User: How does an antibody grip a surface where greasy isoleucines and leucines sit among charged side chains? My target is a helix-turn-helix type 11 domain-containing protein from Enterococcus italicus, and the binder is an Fv.

Target: MQELTIIEQSVLELIPRGGAVKRSASEIASLVGLERRDIQAVVNRLVKKGVPIVAKRDGRYIERGYYIATTEEERTKGLISLKRQQKDTEERIKLVEHADLKNWENNLKRAVSE

Starting design: VH: DVQLQESGPSLVKPSQTLSLTCSVTGDSITNVVWSWIRKFPGNRLEYMGYVYPSGSVTYNPSLKSRISITRDTSKNQYYLDLNSVTTEDTATYYCANVFFGYWGQGTLVTVSA VL: DIVLTQSPATLSVTPGNSVSLSCRASQSTEGYLHWYQQKSHESPRLLIKAATKLGSGIPSRFSGSGSGTDFTLSINSVETEDFGMYFCQQVVGNPVTFGGGTKLEIK

Backbone model:
């Protein structure tokens, strides 16, 4: 369970420690000869094995990428975007759950006229 | 663009150490994972070990007591030392980056008295 | 160790015909199975990576399929330059392992 596959070890070796330098999934993929989506899957497996990998996915390209959090500040900062996505997803689910299946179309002002 | 070349002796006596060099051009050995692989008579391929960008190594467990892989980043070379060889270590030795499919030409090493 | 079993050991074919080579793994390879061709006196050449992805510069008559533990390399309309050894390789377990090979030869 704690032993890493060769692919996992290779990807782990390429992820910078600390948030000063980041590496994108595309950069890592080109270095190990895999696809971007394979790297995302490997990162997910490493997180499940307890590696504190965080990502900055917004902002300028040079600011994006993966890094391994080394302090509580880096961990908290690295999770901000993901926590925002979680909150937005919860809100969307609640809106669809409570939508009026029967009357939603009639409740729209344009649907009332003709 | 990436080229690998094995070098070292073609004949080694039993009980001695087999030492090989892989010279890499067209890429830095600190950027990706590099390996040693050997092919025995009869076409059986065996992975021997990897060296990672950090300099860490992973060895085939069957060789772990006898093998050492090291590197010199200033020369862009990595090395194989296999201790206490026997005639069963006779093989063609390749350096390779197996993730990209780059292989050296291979060097035949015969272990014989 | 993850054992890769290739079959058949030898496959005789007339050029122009199509063939399929089998590789079976003792454990799941998570789709990270590669196929190599090695002709006499040459280094191995990557044909297929990650079970299905054609290597750079490899003719489209080569294709790979399969997942989990059962994998197939197919060669549509075999050409004379295709004769030689074919190996599968898994890159998930430690050690990395290869199959025993399939020799493709002229009938």
């Amino acid at each position: 369970m704690q032993e890493l596959t060769i692919i996992e070890q290779s990807v782990l070796e390429l992820i910078p420690r600390g948030g000063a330098v980041k590496r994108s999934a595309s950069e890592i993929a080109s270095l190990v000869g895999l696809e971007r989506r394979d790297i995302q899957a490997v990162v997910n497996r490493l997180v499940k094995k307890g590696v504190p990998i965080v990502a900055k996915r917004d902002g300028r390209y040079i600011e994006r990428g993966y890094y391994i959090a080394t302090t509580e500040e880096e961990r908290t900062k690295g999770l901000i975007s993901l926590k925002r996505q979680q909150k937005d997803t919860e809100e969307r689910i609640k809106l669809v759950e409570h939508a009026d299946l029967k009357n939603w179309e009639n409740n729209l002002k344009r649907a009332v006229s003709e | 663009d990436v080229q690998l070349q094995e070098s070292g002796p073609s004949l080694v006596k039993p009980s001695q150490t087999l030492s090989l060099t892989c010279s890499v051009t067209g890429d830095s050995i600190t950027n990706v994972v590099w390996s040693w692989i050997r092919k025995f008579p009869g076409n059986r391929l065996e992975y021997m070990g990897y060296v990672y960008p950090s300099g860490s190594v992973t060895y085939n467990p069957s060789l772990k007591s006898r093998i050492s892989i090291t590197r010199d980043t200033s020369k862009n070379q990595y090395y194989l030392d296999l201790n206490s060889v026997t005639t069963e270590d006779t093989a063609t030795y390749y350096c390779a980056n197996v993730f990209f499919g780059y292989w050296g030409q291979g060097t035949l090493v015969t272990v014989s008295a | 160790d993850i054992v890769l079993t290739q079959s058949p050991a030898t496959l005789s074919v007339t050029p122009g015909n199509s063939v399929s080579l089998s590789c079976r793994a003792s454990q799941s390879t998570e789709g990270y199975l590669h196929w190599y061709q090695q002709k006499s006196h040459e280094s191995p050449r990557l044909l297929i990576k990650a079970a299905t992805k054609l290597g750079s510069g490899i003719p489209s008559r080569f294709s790979g399929s399969g997942s989990g533990t059962d994998f197939t390399l197919s060669i549509n309309s075999v050409e004379t330059e295709d004769f030689g050894m074919y190996f599968c390789q898994q890159v998930v377990g430690n050690p990395v392992t290869f199959g025993g090979g399939t020799k493709l030869e002229i009938k």

Reply: It has to cover the nonpolar groups while leaving the polar ones either water or a bonding partner. All the structures and outcomes here are computed, not measured. Numbering is sequential along each chain and follows no antibody scheme. Each trial is compared with the parent, the best design up to that point.

User: VH Tyr52 lies against target Gln9, Ser10 and Glu13. What happens to binding with Tyr52 to Phe?

Reply: It is predicted to stay put, so the parent stands. Phe keeps Gln9 and Glu13 but loses Ser10. Elsewhere, VL Tyr32 loses its hydrogen bond to target Asp38, and VL Val92 leaves target Thr5. The hydroxyl at VH 52 seems dispensable.

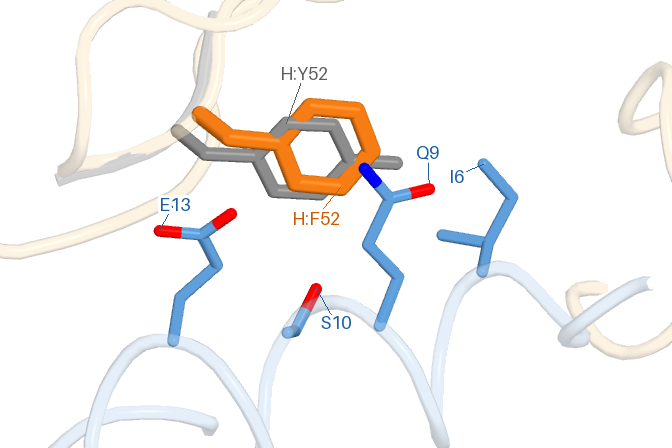
VH Tyr52 to Phe, with the old side chain gray, the new one orange, and target Ile6, Gln9, Ser10 and Glu13 blue. In every panel, a dashed line is a polar contact in that particular model; the text follows the consensus of the predictions, so the two can differ.

User: VH Phe100 covers target Leu31, Val32 and Gly33. Is Phe100 to Asp harmful or helpful?

Reply: Harmful, by prediction, and it is dropped. The variant has no reliably modelled pose. A carboxylate may be a poor match for the nonpolar side chains and backbone carbonyls at this helix end.

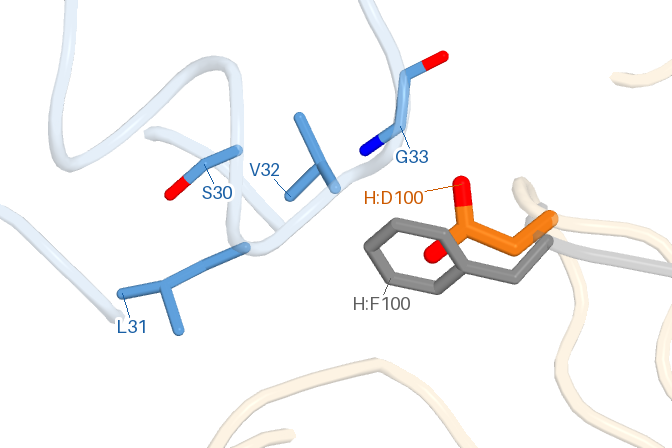
VH Phe100 to Asp, laid onto the parent's pose, with target Ser30, Leu31, Val32 and Gly33.

User: VH Val32 rests on target Leu31. Would Val32 to Thr make the binder better?

Reply: Probably, yes. Predicted binding improves, and this becomes the parent. Thr hydrogen-bonds to the Leu31 backbone, and VH Asn31 now touches that residue too. Thr has nearly the shape of Val, so it plausibly adds a polar bond without disturbing the fit.

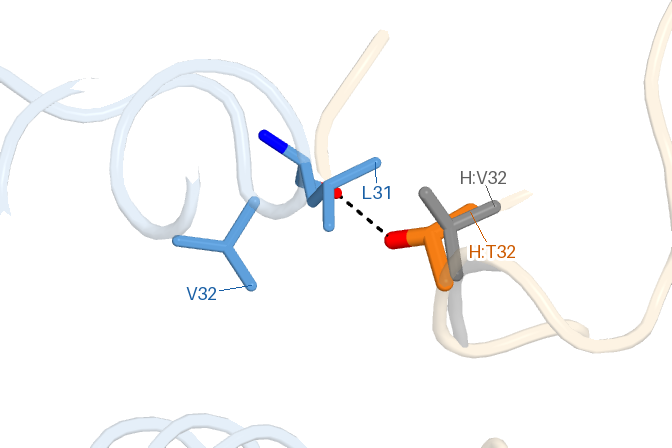
VH Val32 to Thr, with target Leu31 and Val32.

User: VH Ser54 hydrogen-bonds to target Glu13. What happens with Ser54 to Asn?

Reply: Binding is expected to go down, so Ser stays. Asn still bonds to Glu13 and also leans on it, while VH Tyr52 reaches target Ile6. These contacts don't explain the loss, though the loop may prefer a smaller residue.

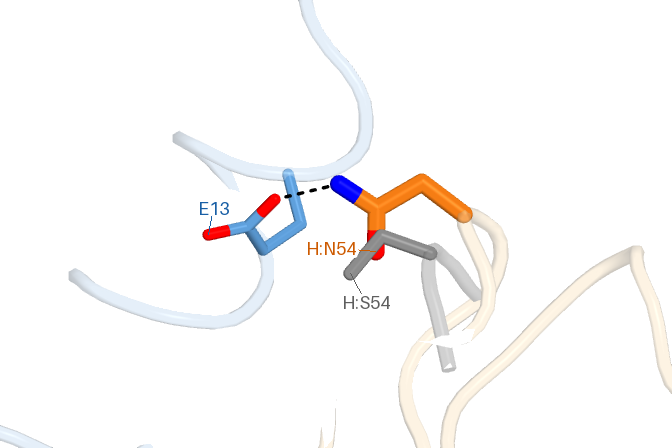
VH Ser54 to Asn, with target Glu13.

User: VH Phe99 contacts target Ile7, Ser10 and Val32. Does Phe99 to Leu harm or help the complex?

Reply: It is predicted to help, and Leu is carried forward. Leu itself keeps only Val32, but VH Val33 and Tyr52 now meet target Ile6, and VH Pro53 meets target Glu13. VL Val92 loses a backbone hydrogen bond to Ile6. A smaller hydrophobe may let the neighbouring VH loops settle closer.

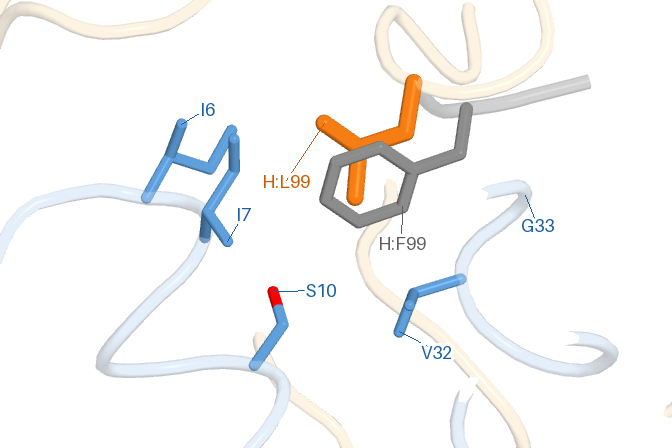
VH Phe99 to Leu, with target Ile6, Ile7, Ser10, Val32 and Gly33.

User: In this parent, VH Ser54 bonds to target Glu13 through both backbone and side chain. Would Ser54 to Gly improve the binder?

Reply: Probably, yes. Modelled binding rises, and Gly joins the parent. The backbone bond survives, and VH Ser56 gains a hydrogen bond to Glu13. Glycine's small size and flexibility may help the loop fit around the carboxylate.

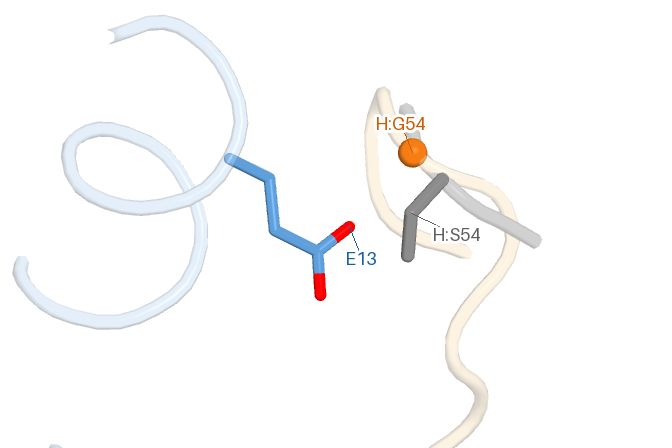
VH Ser54 to Gly, with target Glu13.

User: VH Leu99 sits against target Val32. What happens to binding with Leu99 to Ser?

Reply: It is predicted to fall sharply, so Leu remains. No dependable pose emerges. Since Leu outdoes both Phe and Ser, this position seems to need a hydrophobic side chain of moderate size.

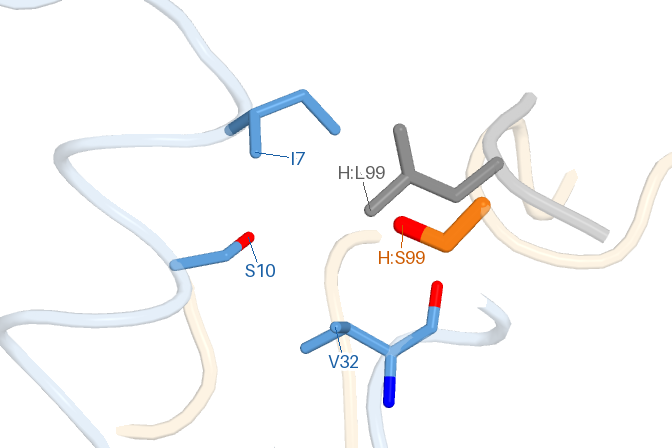
VH Leu99 to Ser, with target Ile7, Ser10 and Val32.

User: VL Val91 only grazes target Ile6 and Ile7. Is Val91 to Ile harmful or helpful?

Reply: Neither. The prediction is roughly neutral, and Val stays. Ile makes fuller contact with Ile7, but that apparently adds too little to matter.

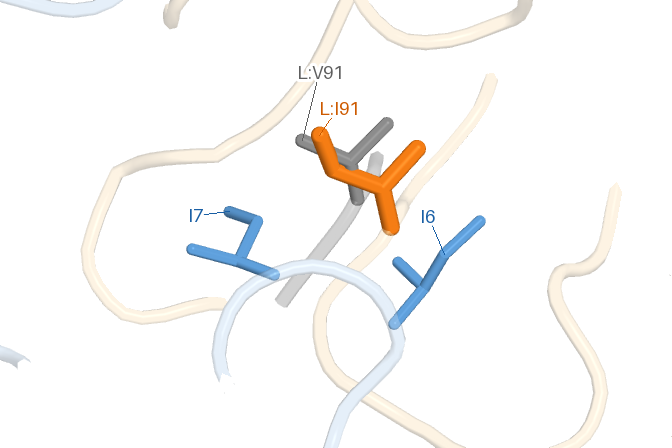
VL Val91 to Ile, with target Ile6 and Ile7.

User: The VH Gly54 backbone and VH Ser56 both bond to target Glu13. Would Gly54 to Pro together with Ser56 to Asp make the binder better?

Reply: Probably not. It looks far worse in the prediction, and neither mutation is kept. The binder cannot be placed with confidence. Pro lacks a backbone NH to donate, and Asp could repel Glu13, but this trial cannot separate their effects.

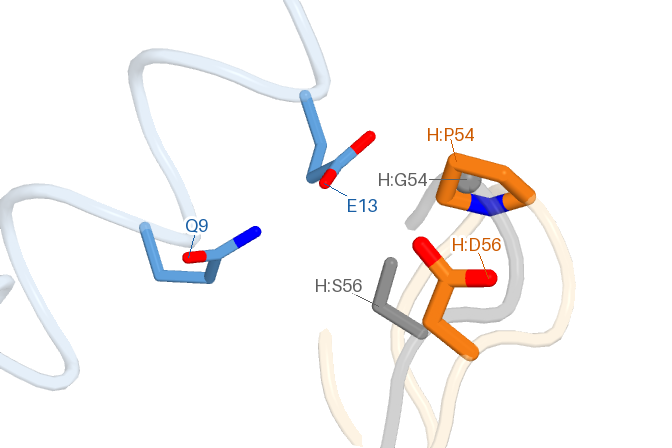
VH Gly54 to Pro and Ser56 to Asp, with target Gln9 and Glu13.

User: VH Tyr52 spans target Ile6, Gln9, Ser10 and Glu13. VL Tyr32 touches target Ile7, Leu34 and Asp38, hydrogen-bonding to the last. What happens with VH Tyr52 to Glu plus VL Tyr32 to Asp?

Reply: Predicted binding drops steeply, so both tyrosines stay. The pose is too uncertain to read. Each mutation removes a ring and puts an acid near a target acid, so either or both could be responsible.

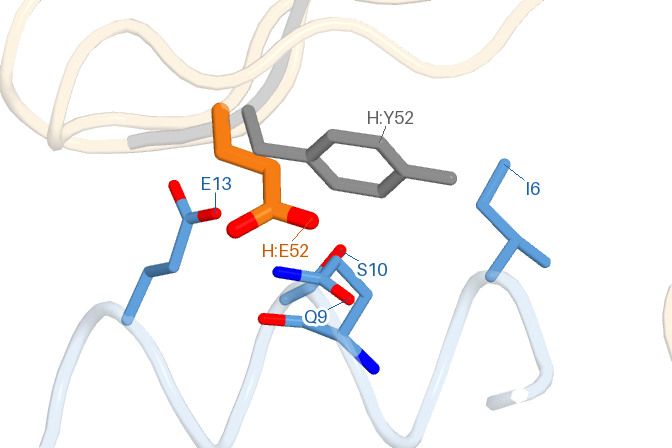
VH Tyr52 to Glu, laid onto the parent's pose, with target Ile6, Gln9, Ser10 and Glu13.

User: VH Val98 just brushes target Ile6. Is Val98 to His harmful or helpful?

Reply: Harmful, as modelled, and it is set aside. His finds no steady partner on the target. VL Lys49 stops packing against target Gly33, and VL Asn94 loses a hydrogen bond to target Glu3. The larger, more polar residue may shift how the Fv sits.

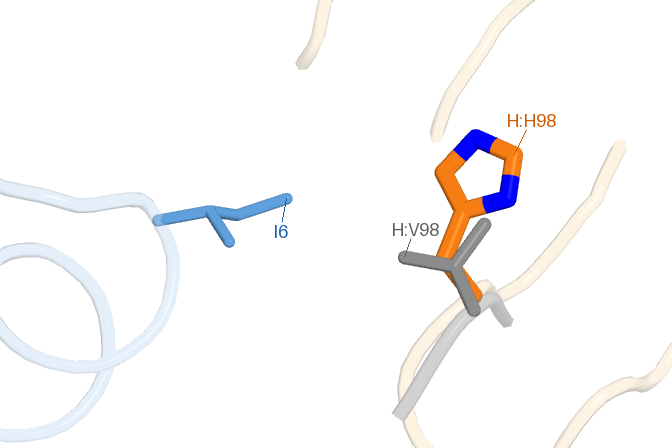
VH Val98 to His, with target Ile6.

User: VH Asn31 touches target Leu31. Would Asn31 to Trp be an improvement?

Reply: Probably not. Computed binding is far worse, and Asn stays. Trp still lies against Leu31, so the contacts don't account for the drop. Its bulk may be hard to accommodate.

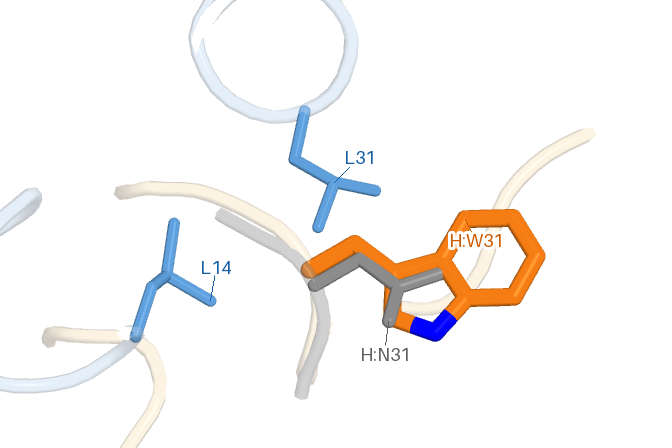
VH Asn31 to Trp, with target Leu14 and Leu31.

User: VL Lys49, a framework residue, rests on target Gly33 and bonds to its backbone. What happens with Lys49 to Trp?

Reply: Binding is predicted to go down, so Lys is retained. Trp hardly reaches Gly33, and the hydrogen bond is gone. A flexible chain ending in an amine probably suits this loop's backbone better than a rigid ring does.

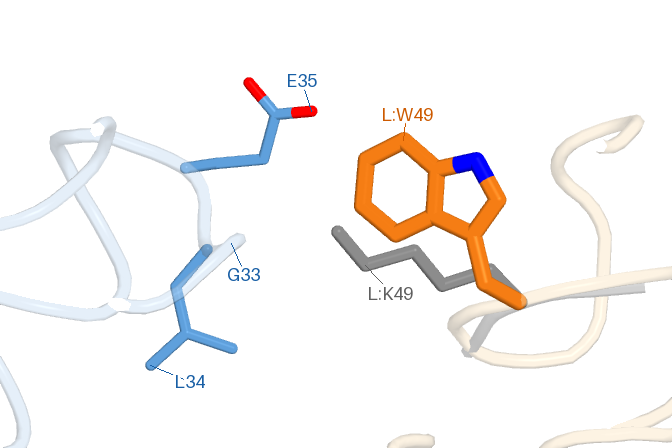
VL Lys49 to Trp, with target Gly33, Leu34 and Glu35.

User: VH Tyr50 presses on target Ile6. Does Tyr50 to Thr harm or help?

Reply: Neither, by prediction, and the parent is unchanged. Thr only skims Ile6, VH Tyr52 loses target Ser10, and VL Asn94 loses its bond to target Glu3. The ring at VH 50 appears to matter less than its contact suggests.

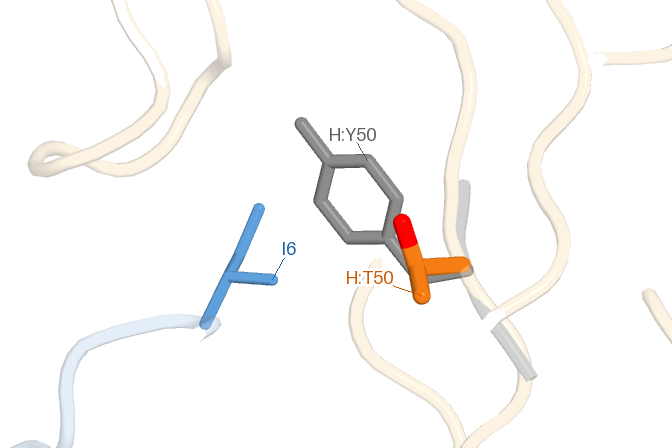
VH Tyr50 to Thr, with target Ile6.

User: VH Ser56 hydrogen-bonds to target Glu13. Would Ser56 to Ala make the binder better?

Reply: Probably not. Predicted binding is worse, so Ser stays. Ala makes only faint contact with target Gln9 and Glu13. Because the mutation removes just the hydroxyl, it suggests that the bond to Glu13 contributes.

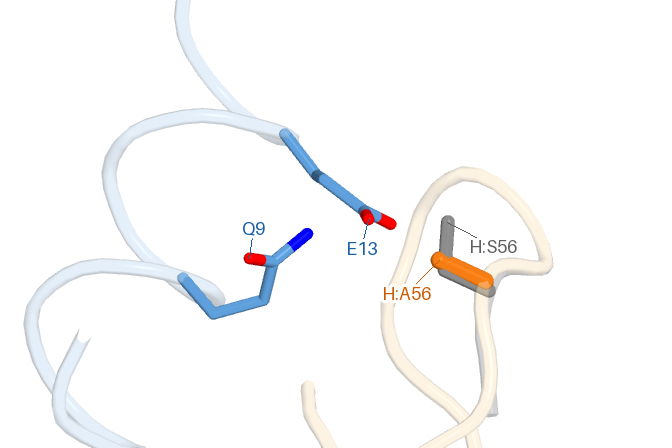
VH Ser56 to Ala, with target Gln9 and Glu13.

User: VH Phe100 still covers target Leu31, Val32 and Gly33, and VL Val96 contacts target Ile6. What happens with VH Phe100 to Lys plus VL Val96 to Thr?

Reply: Binding is expected to go up, and both mutations enter the parent. Lys lies along Val32 and Gly33 and bonds to the Leu31 backbone, while VL Thr96 scarcely meets Ile6. VH Thr32 moves its backbone-directed bond from target Leu31 to target Val32 and packs there too. VL Asn94 gains contact with Ile6, VH Val33 loses it, and VL Lys49 no longer packs against Gly33.

Lys may suit the carbonyls at this helix end, which would also fit the poor showing of Asp. Neither mutation is tried alone, though, so neither can take the credit.

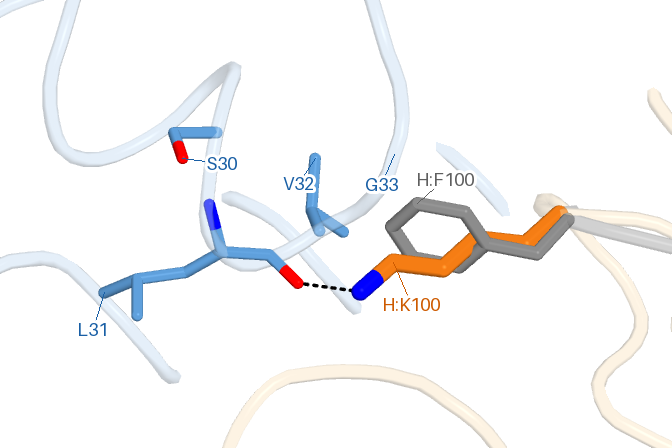
VH Phe100 to Lys, with target Ser30, Leu31, Val32 and Gly33.

User: VH Val33 lightly touches target Ile6 and Ser10. Is Val33 to Thr harmful or helpful?

Reply: Neither. It is roughly neutral in the prediction, and Val stays. Thr gains a hydrogen bond to Ser10, which may only repay the cost of taking the hydroxyls out of water.

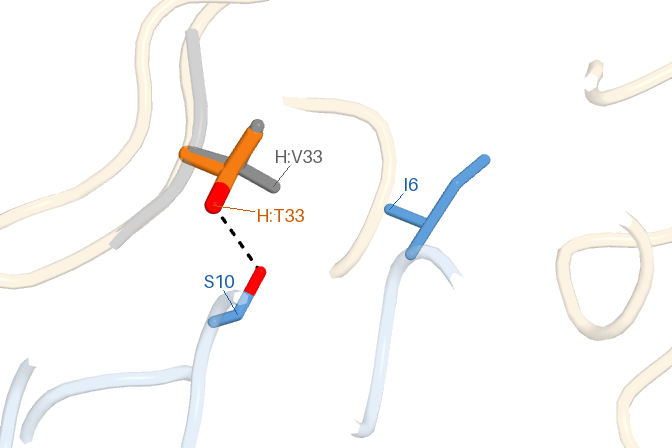
VH Val33 to Thr, with target Ile6 and Ser10.

User: Which design comes out best overall?

Reply: The one carrying VH Val32 to Thr, Ser54 to Gly, Phe99 to Leu and Phe100 to Lys, along with VL Val96 to Thr. It is predicted to bind far better than the starting design, with moderate confidence in the modelled interface.

Its sequence: VH: DVQLQESGPSLVKPSQTLSLTCSVTGDSITNTVWSWIRKFPGNRLEYMGYVYPGGSVTYNPSLKSRISITRDTSKNQYYLDLNSVTTEDTATYYCANVLKGYWGQGTLVTVSA VL: DIVLTQSPATLSVTPGNSVSLSCRASQSTEGYLHWYQQKSHESPRLLIKAATKLGSGIPSRFSGSGSGTDFTLSINSVETEDFGMYFCQQVVGNPTTFGGGTKLEIK

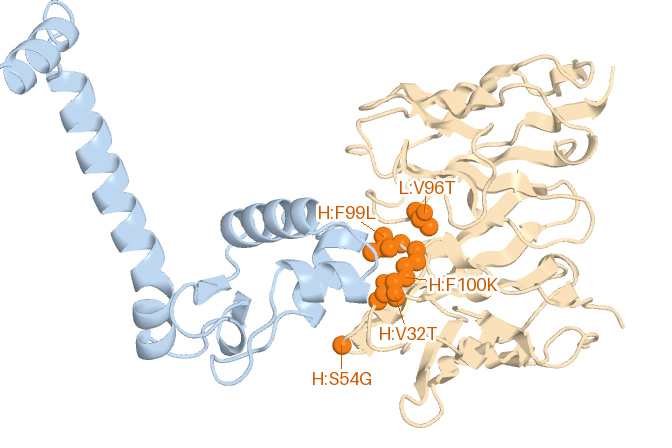
The whole final complex, with the target pale blue, the binder pale orange, and side chains that differ from the start as orange spheres.

User: So what does this target want from a binder?

Reply: Around target Ile6, Ile7 and Val32, the predictions favor nonpolar cover, with a medium hydrophobe at VH 99. Leu there, which ends up against Ile7, beats both Phe and Ser. An aromatic ring at VH 52, Tyr or Phe, lies along the target's first helix. At target Glu13, they favor small hydrogen-bond donors, namely the VH Gly54 backbone and the VH Ser56 hydroxyl.

Along the target backbone from Leu31 to Gly33, they favor donors again: VH Thr32, VL Lys49 and VH Lys100, the last supported only in combination with VL Thr96. VL Tyr32 covers target Ile7, Leu34 and Asp38. Salt bridges join VL Glu30 to target Arg45 and VL Lys53 to target Glu35, though no trial tests them.

The predictions disfavor Asp at VH 100, Asn at VH 54, His at VH 98, and Trp at VH 31 or VL 49. Acids facing target Glu13 or Asp38 and Pro at VH 54 look risky too, on the evidence of paired mutations only. An added contact is not enough in itself, as the neutral results at VL 91 and VH 33 show.